# Redesigning a minibinder for a Bathyarchaeota UPF0145 protein

The starting design is a 64-residue minibinder that lays two helices across the strands of its target, the UPF0145 protein AYL31_009190 from unclassified Candidatus Bathyarchaeota.

Target sequence: MARDRDRAEEEKIIEQLERGTCTFPVVTMPYVPGYEIVRVIGPVYGLTVRARGFGGQMAATIETLVGGEITAYTSECIKARNESLARLILNAKKMGANAVVKVDFETSGTPAIMIFSAYGTAVIIKPAGETRPQETEAKA

Starting design: QEKITEEELQEALEALIKVQQRFFYLMFKNGEDGKISPEQFLQFLQEFLEAIEEIYELYEASNQ

Predicted structure:
């Protein structure tokens, strides 16, 4: 039940990430271009677990329609990474962040059960143009 | 379909624990004077518990 609620938002974010329409900035750099970091909240991460192959398909259906084992593996890794990112975004939002910087990925676990991690620093940013730089009346 | 053995389950749980320890260390090191907000801590625990649940679900599904 609780996971089903988060899963719906997660799926929405996954689709946005795949289409490049996600408006929540997630960047590998220590800043978001065009923005200032006004507060650092702290580290955040998202985890996704996958069985080797299509474990879910084993239980529900025996059909494997993906081409070649390599194509299926690559597709699952991409999905797992996007799912980890979506969970990262959800967790950052719950902490009050509006961006995550210094995002990186890690794959761990075992050949039977792989763990995909996305992690970074949750921050609050604003557009650089919103900051009113004090014009120095530099009449020293 | 490949079964996940009890040994493989234990190894996956151990790997998850190592991941969790690493992120906990990062949270502690990057917090102000080693402090972690209650919200960060609860989300940390929630991620860990959800990952455990997923590992267990994969194990059970593989052994049906």
């Amino acid at each position: 039940m609780a996971r089903d609620r988060d899963r719906a938002e997660e799926e929405k974010i996954i689709e946005q990430l795949e289409r490049g329409t996600c408006t929540f900035p997630v960047v590998t750099m220590p800043y978001v271009p065009g923005y200032e970091i006004v507060r650092v909240i702290g580290p955040v991460y998202g985890l996704t677990v996958r069985a080797r192959g299509f474990g879910g398909q084993m239980a529900a259906t025996i059909e494997t329609l993906v081409g070649g084992e390599i194509t299926a593996y690559t597709s699952e890794c991409i999905k797992a990474r996007n799912e980890s990112l979506a969970r990262l975004i959800l967790n950052a939002k719950k902490m009050g962040a509006n961006a995550v910087v210094k995002v990186d990925f890690e794959t761990s676990g075992t050949p039977a059960i792989m763990i995909f991690s996305a992690y970074g620093t949750a921050v609050i940013i604003k557009p650089a143009g919103e900051t009113r730089p004090q014009e120095t009346e530099a009449k020293a | 379909q490949e079964k996940i053995t009890e040994e493989e389950l234990q190894e996956a749980l151990e790997a998850l624990i190592k991941v969790q320890q690493r992120f906990f260390y990062l949270m502690f090191k990057n917090g102000e004077d080693g402090k972690i907000s209650p919200e960060q801590f609860l989300q940390f625990l929630q991620e860990f518990l959800e990952a455990i649940e997923e590992i267990y679900e994969l194990y059970e599904a593989s052994n049906q």

Helix 1 of the binder sets F23 against target Y45 and pairs R22 with target E106. Helix 2 runs from target M95, past Y45 and L47, to V49, and forms salt bridges with target R3 and R87. Every structure and change in binding described here is computed, not measured. Below, residues belong to the binder unless identified as the target's.

1. The first round makes Q1V+E2L+A12W+R22N. Q1 has no steady partner, E2 grazes target R52, A12 rests on target I113, and R22 pairs with target E106. Compared with the starting design, the variant is predicted to bind far more weakly. No reliable placement emerges. Tryptophan may be too bulky for the alanine's site and asparagine cannot keep the salt bridge, but neither effect is isolated. The starting sequence remains the working design.

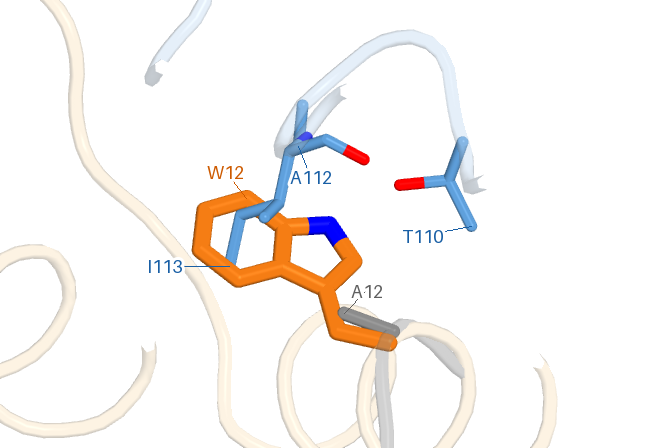
A12W, laid onto the earlier pose near target T110, A112 and I113, with the old side chain gray, the new one orange and target residues blue. In every panel, a dashed line is a polar contact in that particular model; the text follows the consensus of the predictions, so the two can differ.

2. In V19N+Q40V+E50L, V19 begins at the edge of target L47, S108 and S117, Q40 against target M95, and E50 against target R3. Swapped into the working design, these substitutions leave predicted binding about the same. N19 hydrogen-bonds to target S117, V40 meets target P43, and L50 stays on target R3. Gains and losses may cancel, and the set is not kept.

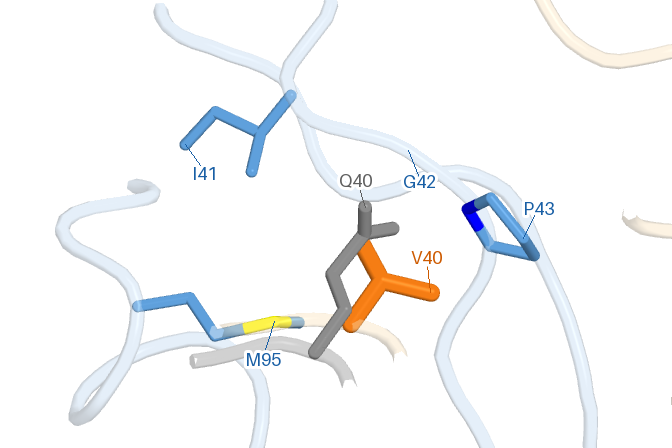
Q40V beside target I41, G42, P43 and M95.

3. Consider E8K+Q20N+F44Q+F48L. E8 touches target A112, while the others gather at target Y45: Q20 hydrogen-bonds to it, F44 lies against it and adds a backbone hydrogen bond, and F48 brushes it. The combination greatly worsens predicted binding. The pose is uncertain, but removing two aromatic rings plausibly weakens packing around the tyrosine or within the binder.

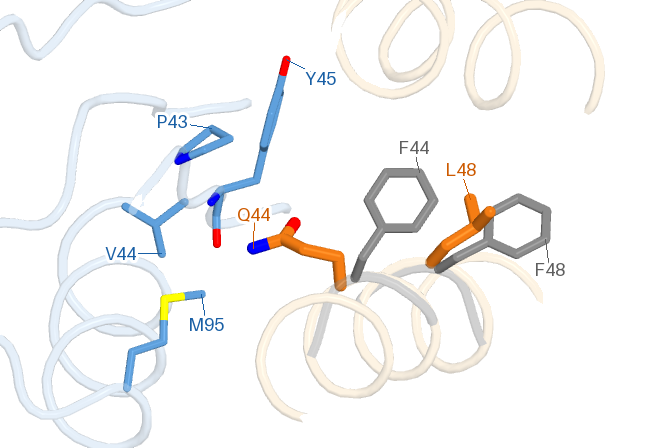
F44Q+F48L with target P43, V44, Y45 and M95.

4. A15Y+F23V+M27K+N30I alters helix 1, where A15 meets target G109, F23 covers target Y45, S117 and Y119, and M27 and, more faintly, N30 touch target P43. With these in place, predicted binding falls. The new contacts cannot be trusted, though crowding at position 15 and lost nonpolar surface at 23 and 27 are possible causes.

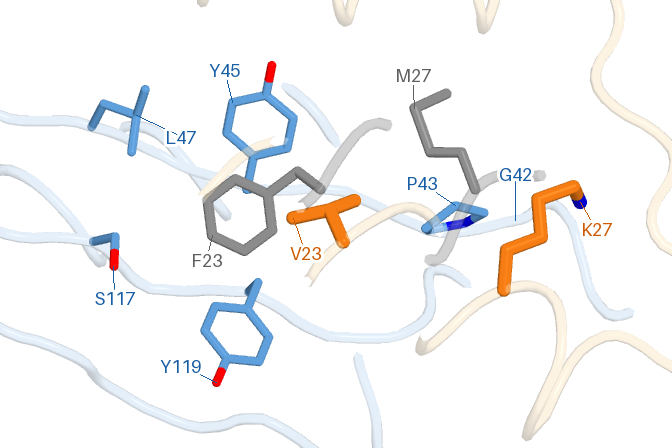
F23V+M27K near target P43, Y45, S117 and Y119.

5. Next comes L16S+F23Y+L26Q+Q43D. L16 lies on target I115, F23 on the target Y45 patch, and L26 just reaches target P43; Q43 contacts target N91 and M95, hydrogen-bonding to the former's backbone. When introduced into this binder, the set severely impairs modelled binding. No dependable pose results. Every replacement is more polar, which probably makes these surfaces costlier to bury.

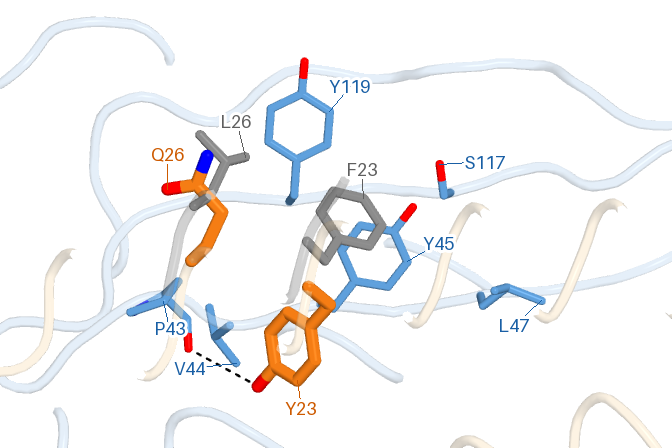
F23Y+L26Q facing target P43, Y45 and Y119.

6. Q1S+I36Q+E39K+Q43I changes three residues without steady target contacts, along with Q43 at target N91 and M95. Next to the working design, the variant is predicted to bind better. K39 hydrogen-bonds to the backbone of target K94, and I43 gives up the glutamine's hydrogen bond while fitting against target N91, K94 and M95. S1 and Q36 remain unengaged. Isoleucine likely suits the methionine and the lysine's hydrocarbon stem, although credit belongs to the set. All four substitutions enter the working design.

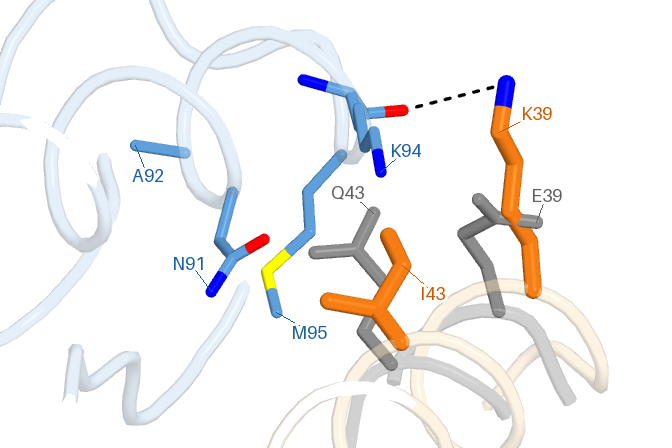
E39K+Q43I with target N91, A92, K94 and M95.

7. R22Q+F44Q+E50L+L58I replaces the arginine paired with target E106, the phenylalanine on target P43, V44, Y45 and M95, a glutamate grazing target R3 and R87, and the leucine on target V49, R50 and A51. Against the working design, the variant has weaker computed binding. Q44 hydrogen-bonds to the target backbone, L50 meets target A2 and R5, and I58 adds target I113. However, Q22 disengages and E53 loses its salt bridge to target R3. The missing charge pairs and ring may outweigh the gains.

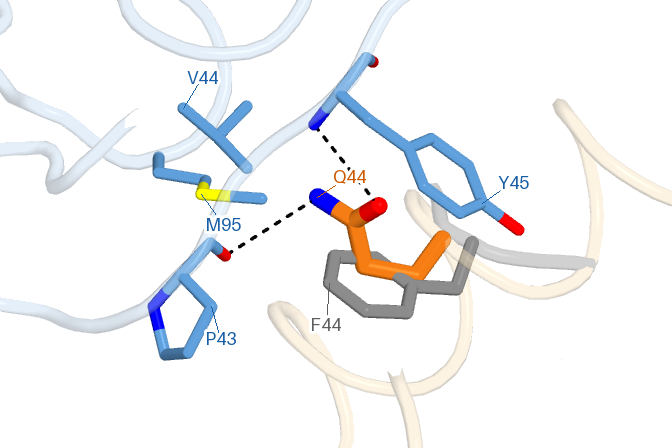
F44Q among target P43, V44, Y45 and M95.

8. In I4G+F23Y+L26I+I55K, the original I4 and I55 share target I113, with I55 also on target V49; F23 meets target Y45 and Y119, and L26 target P43. Swapped into the working design, the set sharply impairs predicted binding. The binder's position is unresolved. Deleting one isoleucine side chain and replacing another with a charge probably disrupts the hydrophobic cluster around target I113.

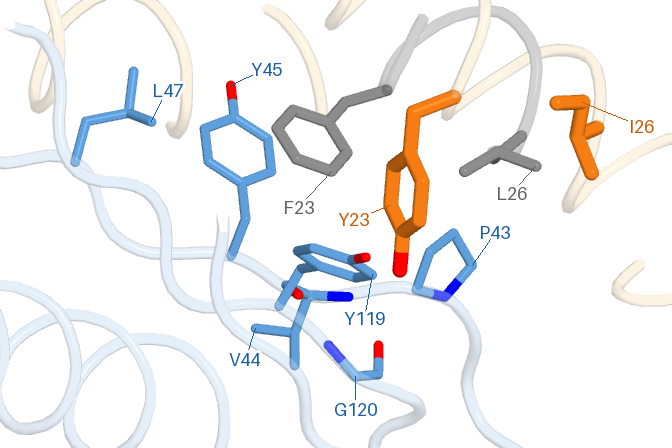
F23Y+L26I, laid onto the earlier pose near target P43, Y45 and Y119.

9. Consider I4F+E11K+Q20S+E53P. I4 rests on target I113, E11 skims target T110, Q20 hydrogen-bonds to target Y45, and E53 pairs with target R3. Together the substitutions are expected to worsen binding greatly. No convincing pose is available. Proline is one suspect, since it removes the charge and tends to break a helix.

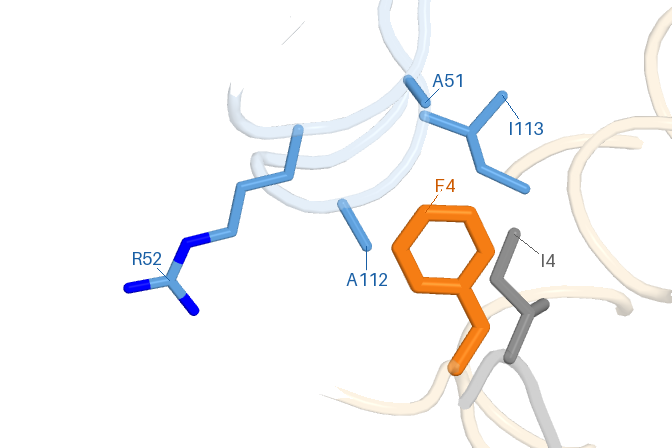
I4F near target A51, R52, A112 and I113.

10. L16V+Q40H+E50Y+L58D changes L16 on target I115, Q40 on target M95, E50 at the fringe of target R3 and R87, and L58 on target V49, R50 and A51. With these in place, modelled binding falls steeply. The new contacts are uncertain, but a short, charged aspartate seems poorly suited to the leucine's packing role.

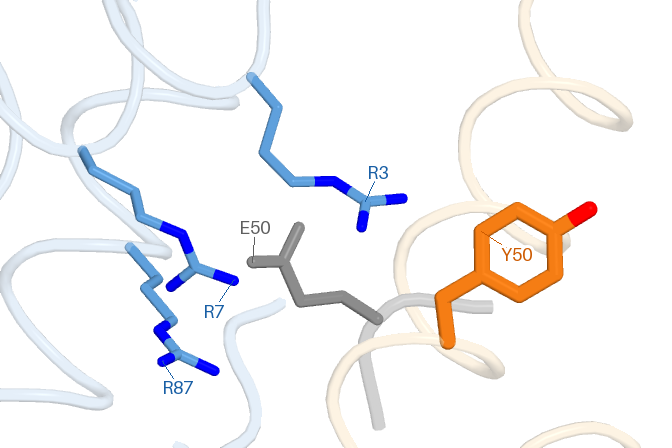
E50Y, laid onto the earlier pose beside target R3, R7 and R87.

11. L16Y+L26F+M27V+E50Y revisits L16 on target I115 and E50 near target R3 and R87, adding L26, which lies on target P43, and M27, which only brushes it. When introduced, the set strongly impairs predicted binding. The binder finds no reliable seat. Three new aromatic rings may be more bulk than the interface accommodates.

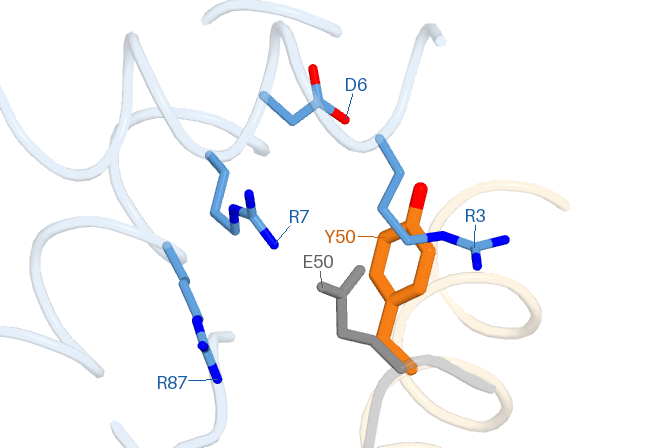
E50Y with target R3, D6, R7 and R87.

12. E11K+F44M+E47H+A51V mainly concerns the middle of helix 2. F44 lies on target P43 through Y45 and M95, while E47 lines target Y45 through L47 and hydrogen-bonds to target N91 and the L47 backbone. A51 scarcely reaches target L47 and V49, and E11 skims target T110. Next to the working design, the variant is predicted to bind better. M44 trades target P43 for N91, and H47 keeps the backbone hydrogen bond while reaching target R87. V51, V19 and F48 now close around target L47, and K11 stays peripheral. Fuller burial of that leucine may outweigh the losses, which include the Q20 hydrogen bond and L16 packing. All four substitutions are carried forward.

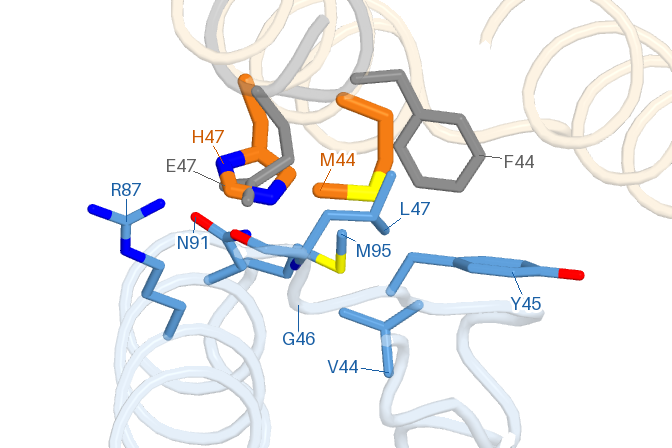
F44M+E47H with target Y45, L47, R87, N91 and M95.

13. A15S+K39Q+F48V+E57S affects A15 on target G109, K39 at the backbone of target K94, F48 on target L47, and the unengaged E57. Compared with the working design, the variant is expected to bind more weakly. S15 and Q39 retain only glancing contacts, V48 touches target Y45 instead of L47, and S57 stays free. The loosening of several small contacts could explain the decline.

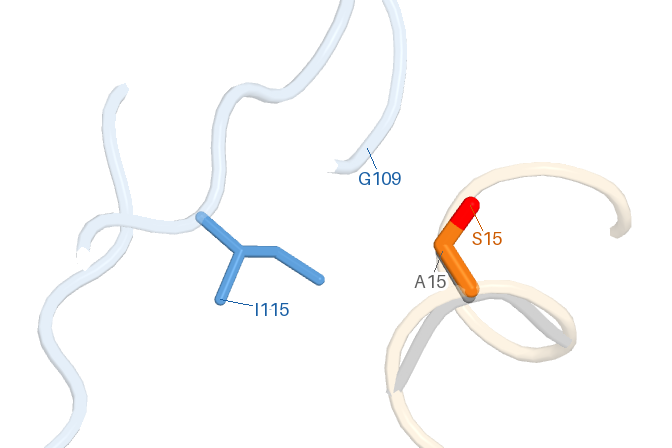
A15S beside target G109 and I115.

14. In I4S+E8I+R22D+Q40S, I4 starts on target I113, E8 on target A112 and R22 at target E106, while Q40 touches target G42, M95 and the P43 backbone. Swapped into the working design, these severely impair computed binding. Although I8 reaches target A112 and I113, both S4 and I55 lose the latter. D22 merely grazes target Y45, and S40 keeps only target M95. A thinner hydrophobic cluster and the reversed charge at 22 are likely contributors.

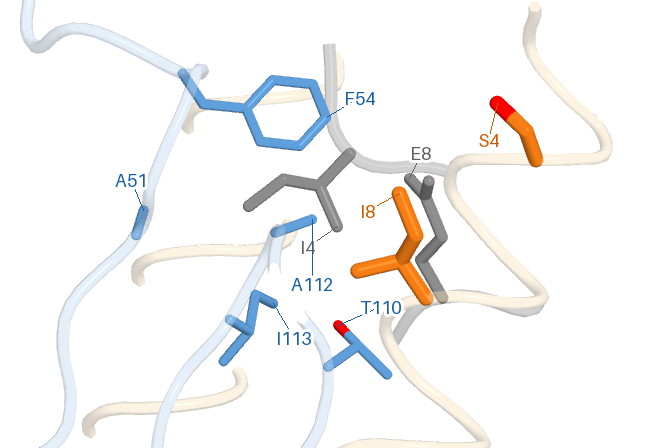
I4S+E8I near target A51, F54, A112 and I113.

15. Consider A12S+L16E+E57D+L58Q. A12 sits on target I113, L16 lightly touches target L47 and I115, E57 has no steady partner, and L58 covers target V49 through A51. The set greatly worsens predicted binding. No trustworthy pose remains, perhaps because three nonpolar side chains facing hydrophobic target residues become polar or charged.

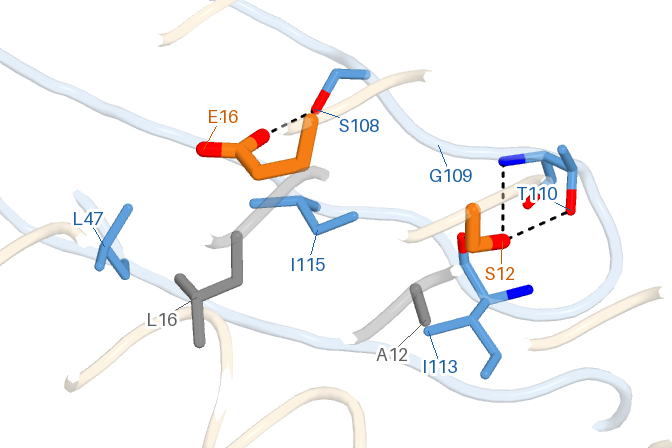
A12S+L16E with target L47, G109, I113 and I115.

16. A15V+H47G+E54I+L58K replaces A15 on target G109, H47 on target G46, L47 and R87, E54 in its salt bridge with target R87, and L58 on target V49 through A51. With these in place, predicted binding drops sharply. The pose is unclear, but helix 2 plausibly loses several supports at once, and glycine may also destabilize it.

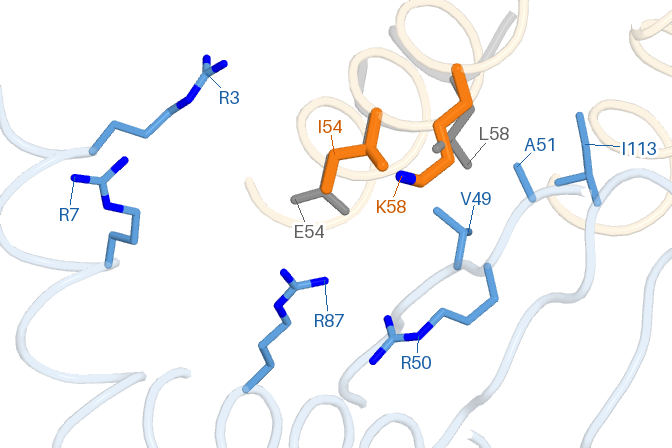
E54I+L58K near target V49, R50, A51 and R87.

17. K11R+A15E+F23V+E57L changes K11 at the edge of target T110, A15 on target G109, F23 on target P43 and Y45, and the free E57. When introduced into the working design, the set impairs modelled binding. Contacts at 11, 15 and 57 are much as before. V23 touches target Y45 and Y119, but V19 and L26 lose their packing, suggesting that the larger ring helps seat this stretch of helix 1.

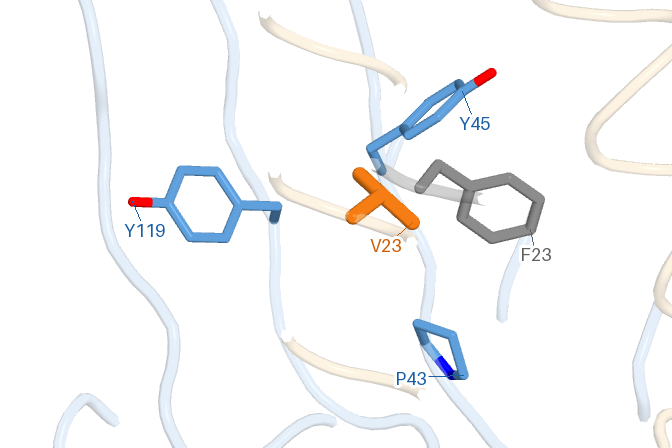
F23V with target P43, Y45 and Y119.

18. S1Q+Q40V+H47E restores two starting residues and places valine at 40. Beforehand, S1 grazes target R52, Q40 contacts target G42, P43 and M95, and H47 lies along target G46, L47 and R87. Next to the working design, the variant is predicted to bind worse. V40 keeps only target M95. E47 hydrogen-bonds to target N91 and the L47 backbone but leaves target G46 and R87, while V19 loses target L47. Reduced central packing may cost more than a new salt bridge from E2 to target R52 returns.

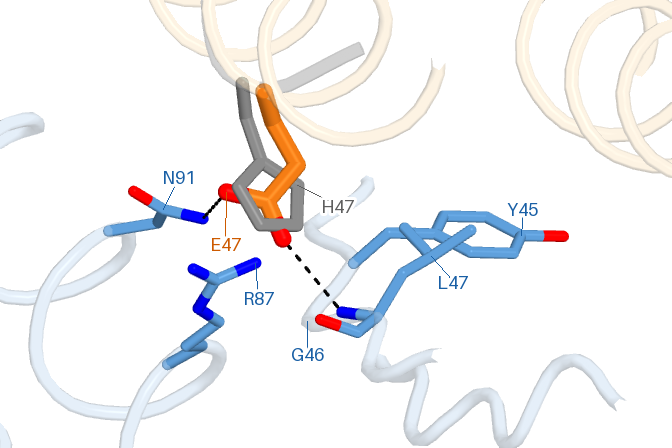
H47E among target Y45, G46, L47, R87 and N91.

19. Q20K+Q40V+E50L replaces the now unengaged Q20, Q40 at target G42, P43 and M95, and E50, which lies near the like-charged target D6. Against the working design, the variant is predicted to bind more tightly. K20 has no steady partner, V40 rests on target M95, and L50 brushes target R3. Relief of charge repulsion is a possible reason. Yet Q40V+E50L brings no gain alongside V19N in round 2, so the surrounding sequence or K20 may matter, and the contacts do not settle which. All three substitutions are kept.

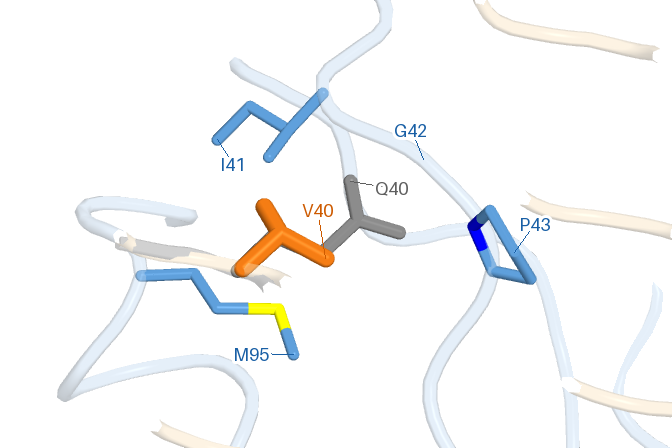
Q40V near target I41, G42, P43 and M95.

The best design combines the substitutions of rounds 6, 12 and 19. It has a confidently modelled interface and is predicted to bind far better than the starting design.

Final design: SEKITEEELQKALEALIKVKQRFFYLMFKNGEDGKQSPKVFLIMLQHFLLVIEEIYELYEASNQ

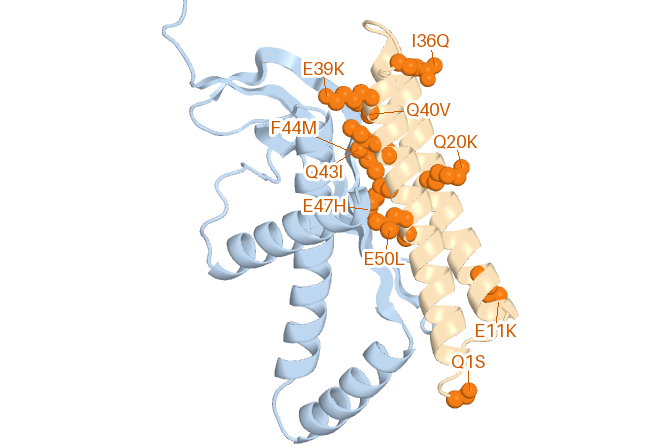
The final complex, with the target pale blue, the binder pale orange and side chains that differ from the start as orange spheres.

For this target, the predictions favor well-fitted nonpolar packing along the strands, though the grouped substitutions make each position's role an inference. At the center, V19, F48 and V51 surround target L47, while F23 and L26 cover the patch formed by target P43 and Y45. Histidine at 47 combines packing with a hydrogen bond to the target backbone. At one end, the hydrophobic V40, I43 and M44 gather around target M95. At the other, I4, the small A12 and I55 enclose target I113, with L58 on target V49.

Around this core, the predictions favor complementary charges: R22 for target E106, and E8, E53 and E54 for target R52, R3 and R87, respectively. K39 reaches the backbone of target K94, and an uncharged residue at 50 avoids repulsion from target D6. They disfavor combinations that put polar residues at 4, 16, 55 or 58, enlarge A12 or A15, replace R22 or F23, or bring proline or glycine into helix 2.